Mutating a minibinder against a creatinase N-terminal domain-containing protein

The target was a creatinase N-terminal domain-containing protein from Rhodobacterales.

Target sequence: MLENVGTDEASANRLMALRTIIDASGASAACLTEIETIEFYTGLELSGPASDSVLLVTADQASLIVPEAGQIAQQRAASVAIIPQSLGTTWTYIGEMIGPGRTIGVQAGAMDAVSGDALRAGLTPGDVIDLTDAITRQIRALSEPD

Starting binder sequence: MKEKLIDAILEVIEEMNAGGNHFEQPKKVLRRQYKKMSEEELLERLRAVLIYDPELYEEIIYALEN

Backbone model:
């Protein structure tokens, strides 16, 4: 049975799997912006304004930074902190959460130049690395019925 | 007034998060940001957080003023 993540246990397991990618890559955190990827790892349904969310995952924290929190708050979010931020302050908030000079993993193919520039300005990272291939393989592996 | 408004905003957001330990770090960062904001900006923030519960917004504002 292919399940949407509808329990905190399922979301926690998927976030742990993502953390193995983050750790293996040498990143301190991942910032994910692709809606389907965020929905896979969190079990949340993102639509409308929530489609502009960023999922921040570190070794011991997962935060969904959302422009409109009210719709999301009615879903199960015990494994992910819901953090309301305007579109103009999302990356600055993340930078304050993790500090400067870190190696940040992203899905480079899912970020346009504007978002990439905003990430660099807000986080002041030491390096930005692409986790796209690893994440794609992991989602395929975890989604297969076998 | 400002400190009470910040506390009220954080309490609303904490309820969204079911009060879990995963919100302690985010809460500290949010509080730091809110301390830098004006009361007008904080009121706009509270209204945005409660866009789907405007009656609660009004109740909170009334309680803060009385």
């Amino acid at each position: 049975m292919l399940e949407n993540v509808g329990t905190d246990e399922a979301s926690a397991n998927r976030l742990m799997a993502l953390r193995t990618i983050i750790d293996a890559s040498g990143a301190s955190a991942a910032c994910l912006t692709e809606i389907e990827t965020i929905e896979f790892y969190t079990g949340l349904e993102l639509s409308g304004p929530a489609s502009d969310s960023v999922l921040l995952v570190t070794a011991d924290q997962a935060s969904l930074i959302v422009p409109e929190a009210g719709q999301i708050a009615q879903q199960r979010a015990a494994s992910v902190a819901i953090i309301p931020q305007s579109l103009g302050t999302t990356w600055t908030y993340i930078g304050e959460m993790i500090g400067p000079g870190r190696t940040i993993g992203v899905q480079a193919g899912a970020m346009d130049a504007v978002s990439g520039d905003a990430l660099r300005a807000g986080l002041t990272p030491g390096d930005v690395i692409d986790l796209t291939d690893a994440i794609t393989r992991q989602i395929r592996a975890l989604s297969e019925p076998d | 007034m400002k400190e009470k408004l910040i506390d009220a905003i954080l309490e609303v957001i904490e309820e969204m998060n079911a009060g879990g330990n995963h919100f302690e770090q985010p809460k500290k960062v949010l509080r730091r940001q809110y301390k830098k904001m004006s009361e007008e900006e904080l009121l706009e923030r509270l209204r945005a957080v409660l866009i789907y519960d405007p009656e609660l917004y009004e109740e909170i504002i009334y309680a803060l003023e009385n």

Every structure and binding outcome described here was predicted by computer, and none was measured.

The first variant made the mutation L30→K in the binder's second helix, and it ranked far worse than the starting design. The leucine had rested against the target's I83 and Y93, and with lysine there the binder could not be placed reliably. A charged side chain was probably a poor match for that hydrophobic patch.

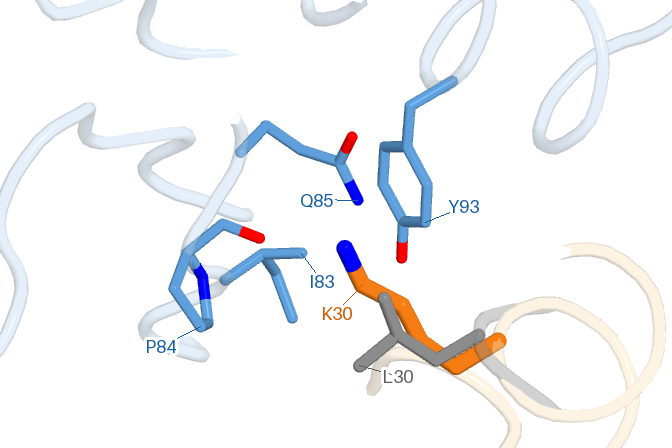
L30→K laid onto the earlier design's pose near target I83 and Y93, with the old side chain gray, the new one orange and target residues blue. Each close-up shows one of several predicted models, with close polar atoms joined by dashes; the text counts only contacts that most of the models share.

Combining V29→W, L30→W and I51→N gave a large predicted loss. V29 had nestled against the target's Y93, E96 and M97, next to L30, while the loop residue I51 only grazed target E68. Two neighboring tryptophans may have been too bulky, but the model found no dependable binding position and the three mutations could not be judged separately.

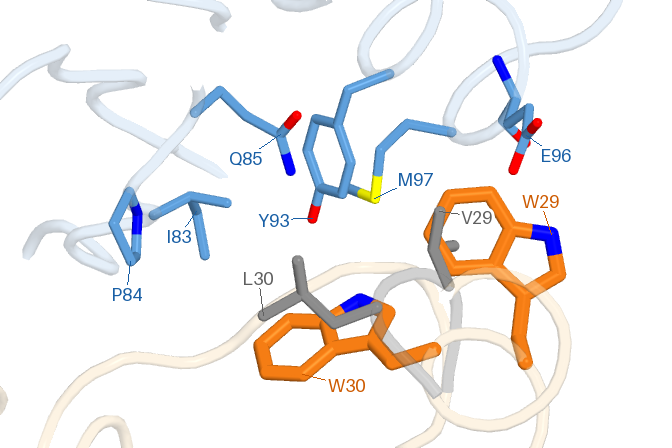
V29→W and L30→W laid onto the earlier design's pose, with target I83, Y93, E96 and M97.

With H22→A, in the second helix, computed binding went up, and this variant became the running best. Position 22 hydrogen-bonded to target Q61 through its backbone, so alanine kept that bond. Elsewhere, the binder's Y52 gave up its contacts with target E68 and now lay against G70 and Q71, hydrogen-bonding to the latter. The histidine side chain seemed dispensable, though the contacts did not clearly explain the gain.

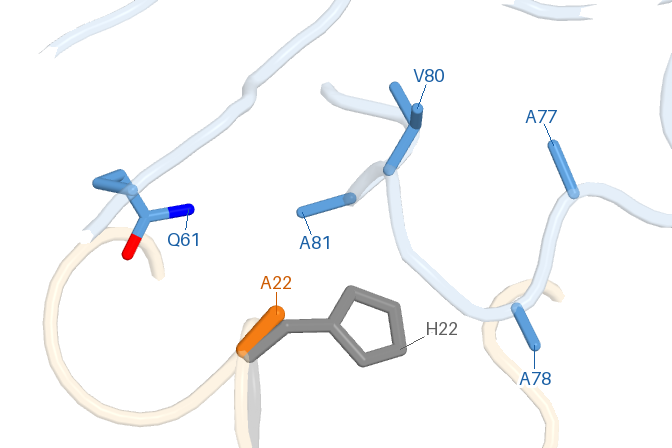
H22→A beside target Q61, V80 and A81.

A22→Q, P26→L and Y52→F together ranked far worse than the running best, and left the binder's placement uncertain. P26 had fitted among the target's Q61, I83 and M97, with a backbone hydrogen bond to Y93. Leucine changed the shape at that well-surrounded position, while phenylalanine lacked the hydroxyl available to Y52 for bonding with target Q71. Either change, or the glutamine, could have contributed.

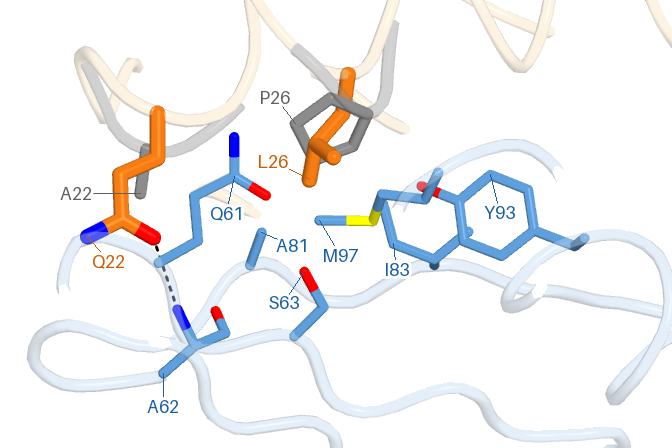
P26→L and A22→Q with target Q61, I83, Y93 and M97.

The single mutation Q33→A, further along the second helix, sent computed binding sharply down. Glutamine had hydrogen-bonded to Q85 in a target loop, whereas alanine made no lasting contact. The binder's P26 also lost its bond to target Y93, and new contacts from binder M16 and R45 did not make up the difference. The long polar side chain probably helped hold this helix in position.

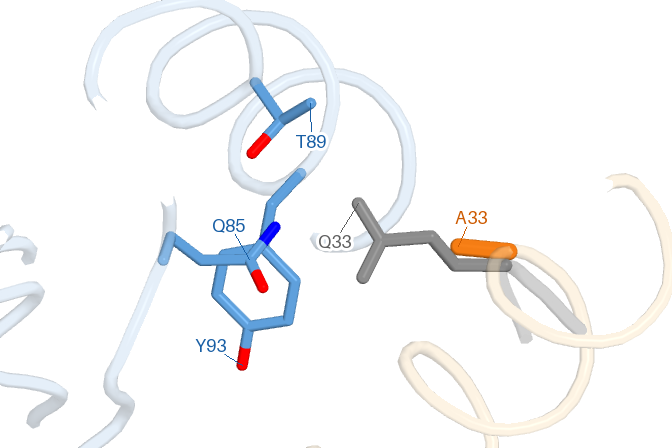
Q33→A near target Q85, T89 and Y93.

In the first helix, I13→F produced a large predicted loss. Both side chains touched target P84, but with phenylalanine the binder's A22 and P26 lost their backbone hydrogen bonds, and P26 came away from target Q61. This suggested that the larger ring disturbed the seating of the second helix, even though its own contact survived.

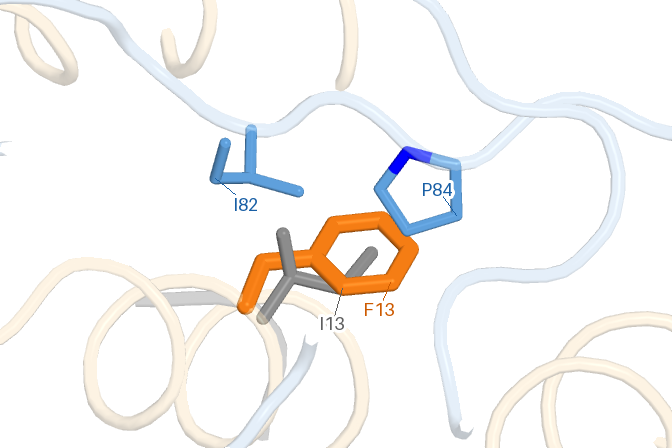
I13→F next to target I82 and P84.

V29→M ranked worse. Methionine reached the same target residues as valine had: Y93, E96 and M97. Nearby, however, binder F23 parted from target I83, binder Q25 parted from target M97, and the bond between binder P26 and target Y93 disappeared. The longer side chain may have propped the helix away from a surface that compact valine already fitted.

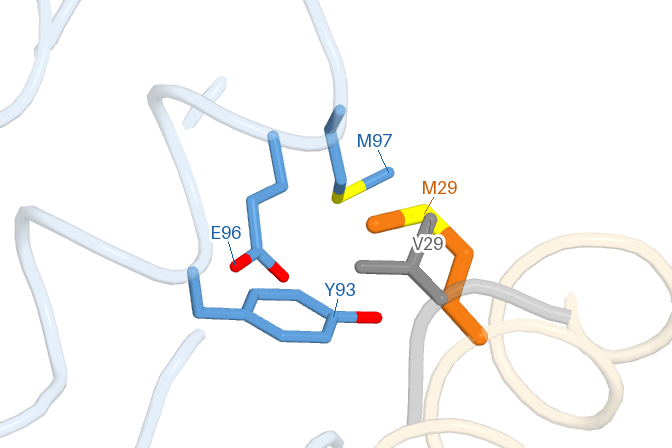
V29→M against target Y93, E96 and M97.

Computed binding went down with the combination of L30→P, R32→K and R45→M. Proline still touched target I83 and Y93, lysine kept the arginine's salt bridge to target E96, and methionine, in the third helix, settled against target P84 and Q85. Yet the binder shifted, trading contacts that included the A22 bond to target Q61 for others, such as a salt bridge from binder E24 to target R19. Proline in mid-helix tends to distort the backbone, making it a plausible but unproven cause.

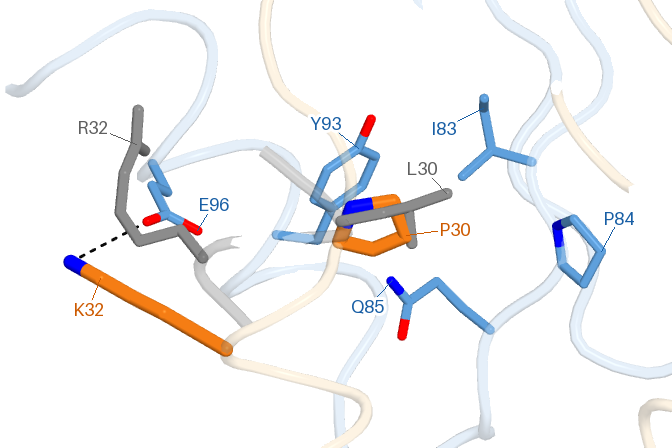
L30→P and R32→K with target I83, Y93 and E96.

V49→I, in the third helix, left predicted binding essentially unchanged, so valine stayed. Isoleucine leaned on target P84 just as valine had, although binder M16 lost touch with target A73. The position appeared to have room for an extra carbon without benefiting from it.

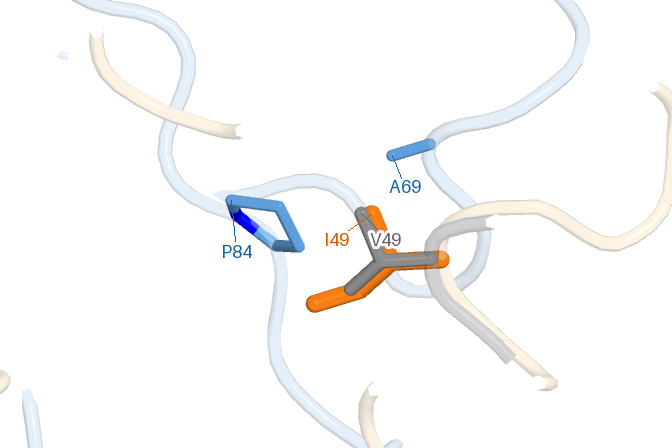
V49→I near target A69 and P84.

A variant carrying N17→Y, F23→S and Y52→D suffered a large predicted loss, with no trustworthy arrangement of the complex. N17, in the first helix, had lain along the target's A81 and I82 and hydrogen-bonded to the I82 backbone. F23 had touched target I83, and Y52 had met target G70 and Q71. Losing an amide and both of those aromatic rings at once left several possible explanations.

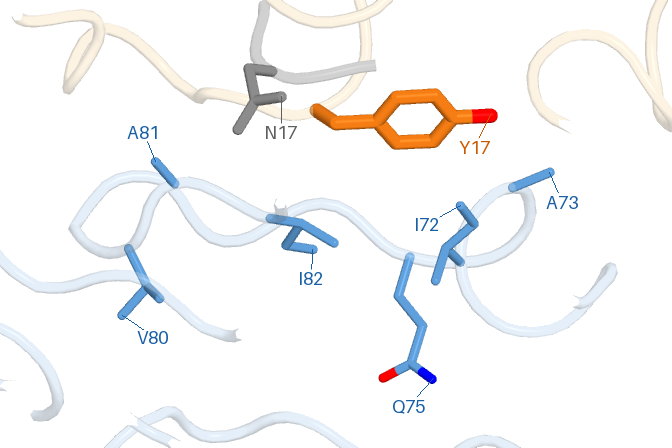
N17→Y beside target V80, A81 and I82.

A63→E ranked about level with the running best and was not kept. Neither alanine nor glutamate at this position in the fourth helix made a persistent contact with the target, which was probably why the added charge mattered so little.

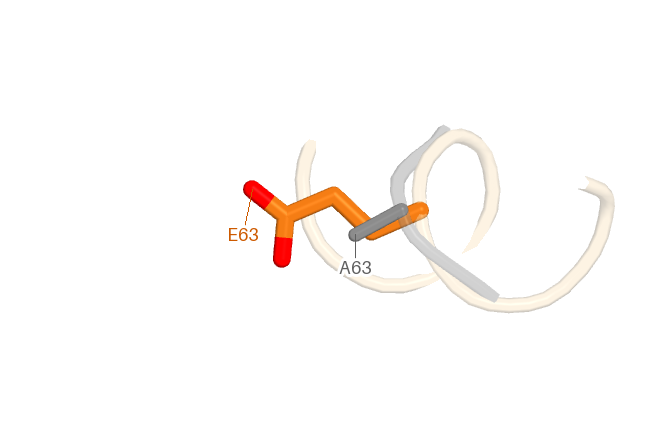
A63→E, with no target residue close enough to be drawn.

Putting L30→N, K36→R and V49→A together brought computed binding down steeply, and the binder's position became doubtful. Arginine preserved the charge of a lysine that had only brushed target E96. The other mutations cut into hydrophobic contacts, with polar asparagine replacing the leucine at target I83 and Y93, and alanine shortening the valine at target P84. That lost packing seemed the likelier cause, though nothing isolated it.

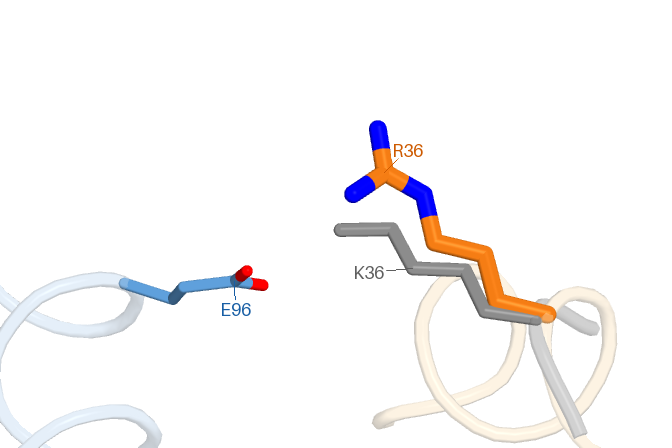
K36→R laid onto the earlier design's pose, near target E96.

G20→S, N21→A and A22→L, where a loop led into the second helix, yielded a predicted gain, and all three were carried forward as the running best. Positions 20 and 21 had no regular contact with the target before or after. Leucine kept the backbone bond to target Q61 and also reached S79 and V80, while binder Q25 lost its packing with target M97 and binder R32 its salt bridge to E96. The added hydrophobic contact was an appealing explanation, but the other two mutations might have helped shape the start of the helix.

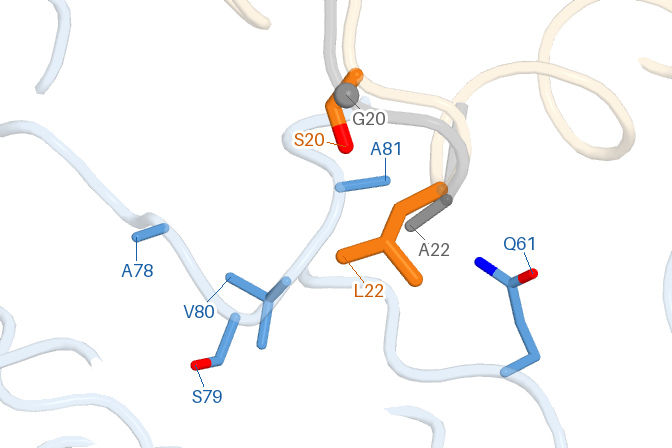
A22→L and G20→S with target Q61, S79 and V80.

L22→E ranked worse than this new running best. Glutamate retained the backbone bond to target Q61, pressed against that residue and hydrogen-bonded to the backbone of target A62, but it gave up S79 and V80. The binder's Q25 and R32 recovered their earlier contacts, while P26 lost its bond to target Y93 and K36 its salt bridge to target E96. The new polar contact apparently did not compensate for the leucine's packing.

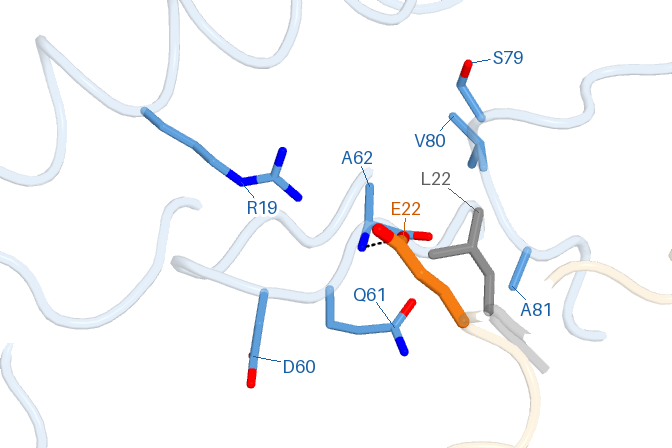
L22→E among target Q61, A62, S79 and V80.

Removing the side chain with L22→G also meant a predicted loss. The backbone bond to target Q61 remained and binder Q25 regained its packing with target M97, but nothing at position 22 reached S79 or V80. This supported a role for the leucine side chain, although glycine's flexibility could also have loosened the helix.

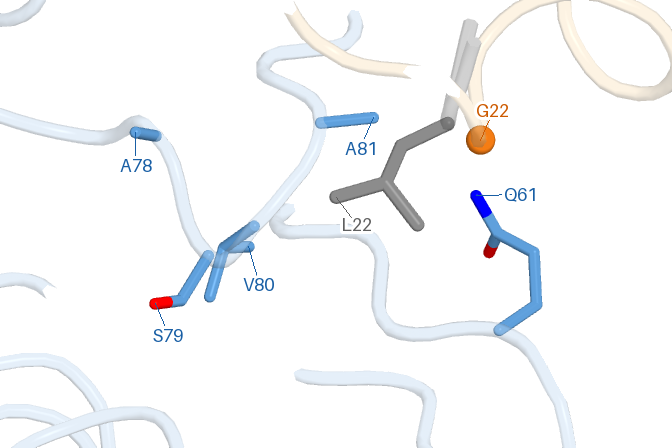
L22→G near target Q61, S79 and V80.

For N17→K, Q25→N and R32→K, the ranking was far worse, and the complex could not be modelled with confidence. Lysine removed the N17 amide that had bonded to the backbone of target I82, and asparagine shortened a glutamine that had bonded to the backbone of target M97. R32 had been only marginally in contact with target E96. Backbone partners demand fairly exact reach, so either amide change might have been costly.

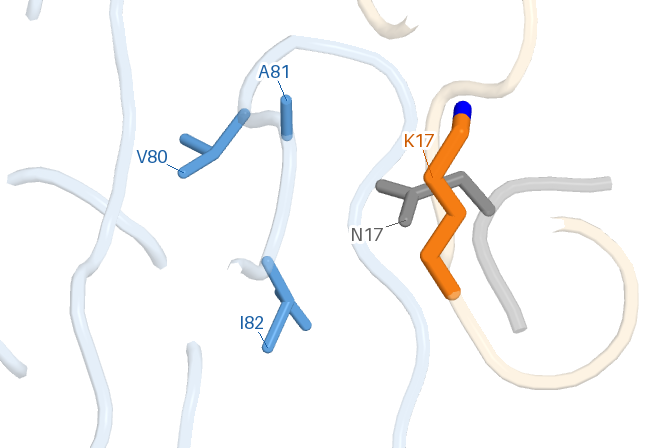
N17→K alongside target V80, A81 and I82.

Computed binding fell a long way with N17→V, P26→Y and Q33→T, and no convincing placement emerged. Valine could not supply the side-chain hydrogen bond to target I82, tyrosine was much larger than the proline among target Q61, I83 and M97, and threonine was probably too short for target Q85. Their individual effects remained unknown.

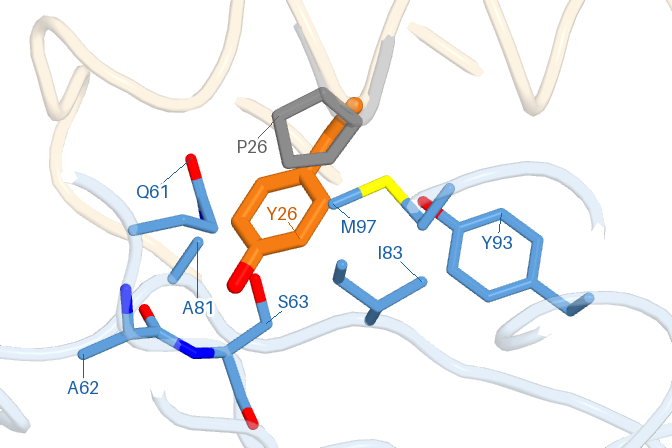
P26→Y laid onto the earlier design's pose, with target Q61, I83, Y93 and M97.

P26→L, R32→D and R45→I added up to a large predicted loss. Leucine still met target I83 and M97 but lacked the proline's contact with Q61 and bond to Y93. Aspartate put a negative charge where arginine had been near target E96 and made no stable contact, while isoleucine came to rest on target Q85. Binder Y34 gained a bond to the target P84 backbone, but binder L22 and Q33 lost theirs to target Q61 and Q85. The second helix seemed to have been unsettled, though no single mutation could be blamed.

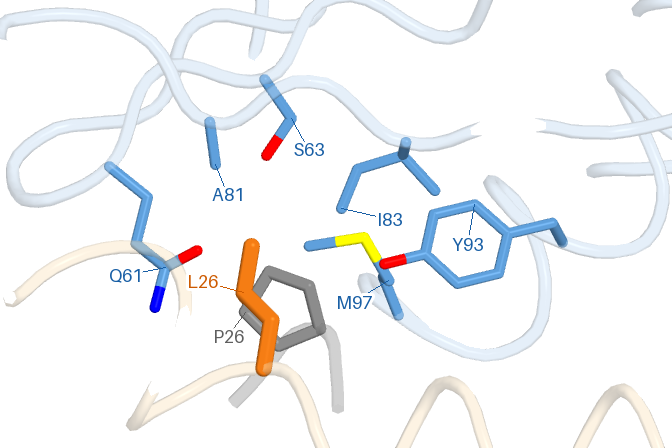
P26→L with target Q61, I83, Y93 and M97.

The best design overall carried G20→S, N21→A and H22→L, the last reached by way of alanine. It ranked far better than the starting design, and its interface was predicted with confidence.

Final binder sequence: MKEKLIDAILEVIEEMNAGSALFEQPKKVLRRQYKKMSEEELLERLRAVLIYDPELYEEIIYALEN

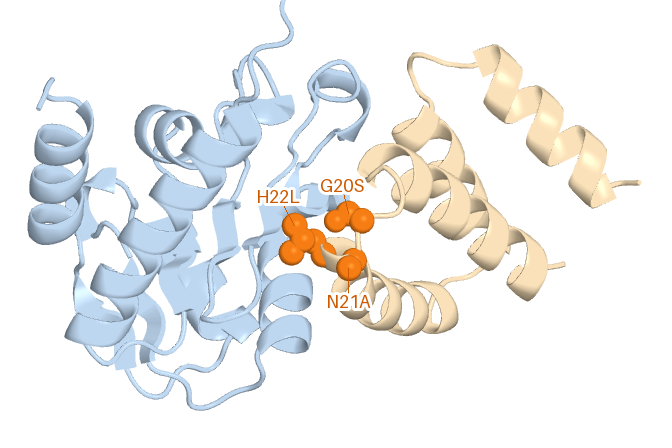
The whole final complex, with the target pale blue, the binder pale orange and the side chains that differ from the start as orange spheres.

The predictions favored a binder whose second helix fitted closely over the target's I83, Y93 and M97, using proline at 26, compact valine at 29 and hydrophobic leucine at 30. At position 22 they favored leucine reaching target S79 and V80, with the backbone bonded to Q61. Target P84 was best met by aliphatic side chains: isoleucine at binder position 13, and valine or isoleucine at 49.

Around these, the preferred design placed polar groups, with binder Q33 bonding to target Q85, N17 and Q25 to the backbones of target I82 and M97, and Y52 to target Q71, while binder K36 paired with target E96. Of these, only Q33 was tested alone, and the case for the others, like that for P26, rested on contacts and combined mutations. The predictions argued against charge at 30, extra bulk at 13 or 29, glutamate or glycine in place of L22, and trimming Q33 to alanine.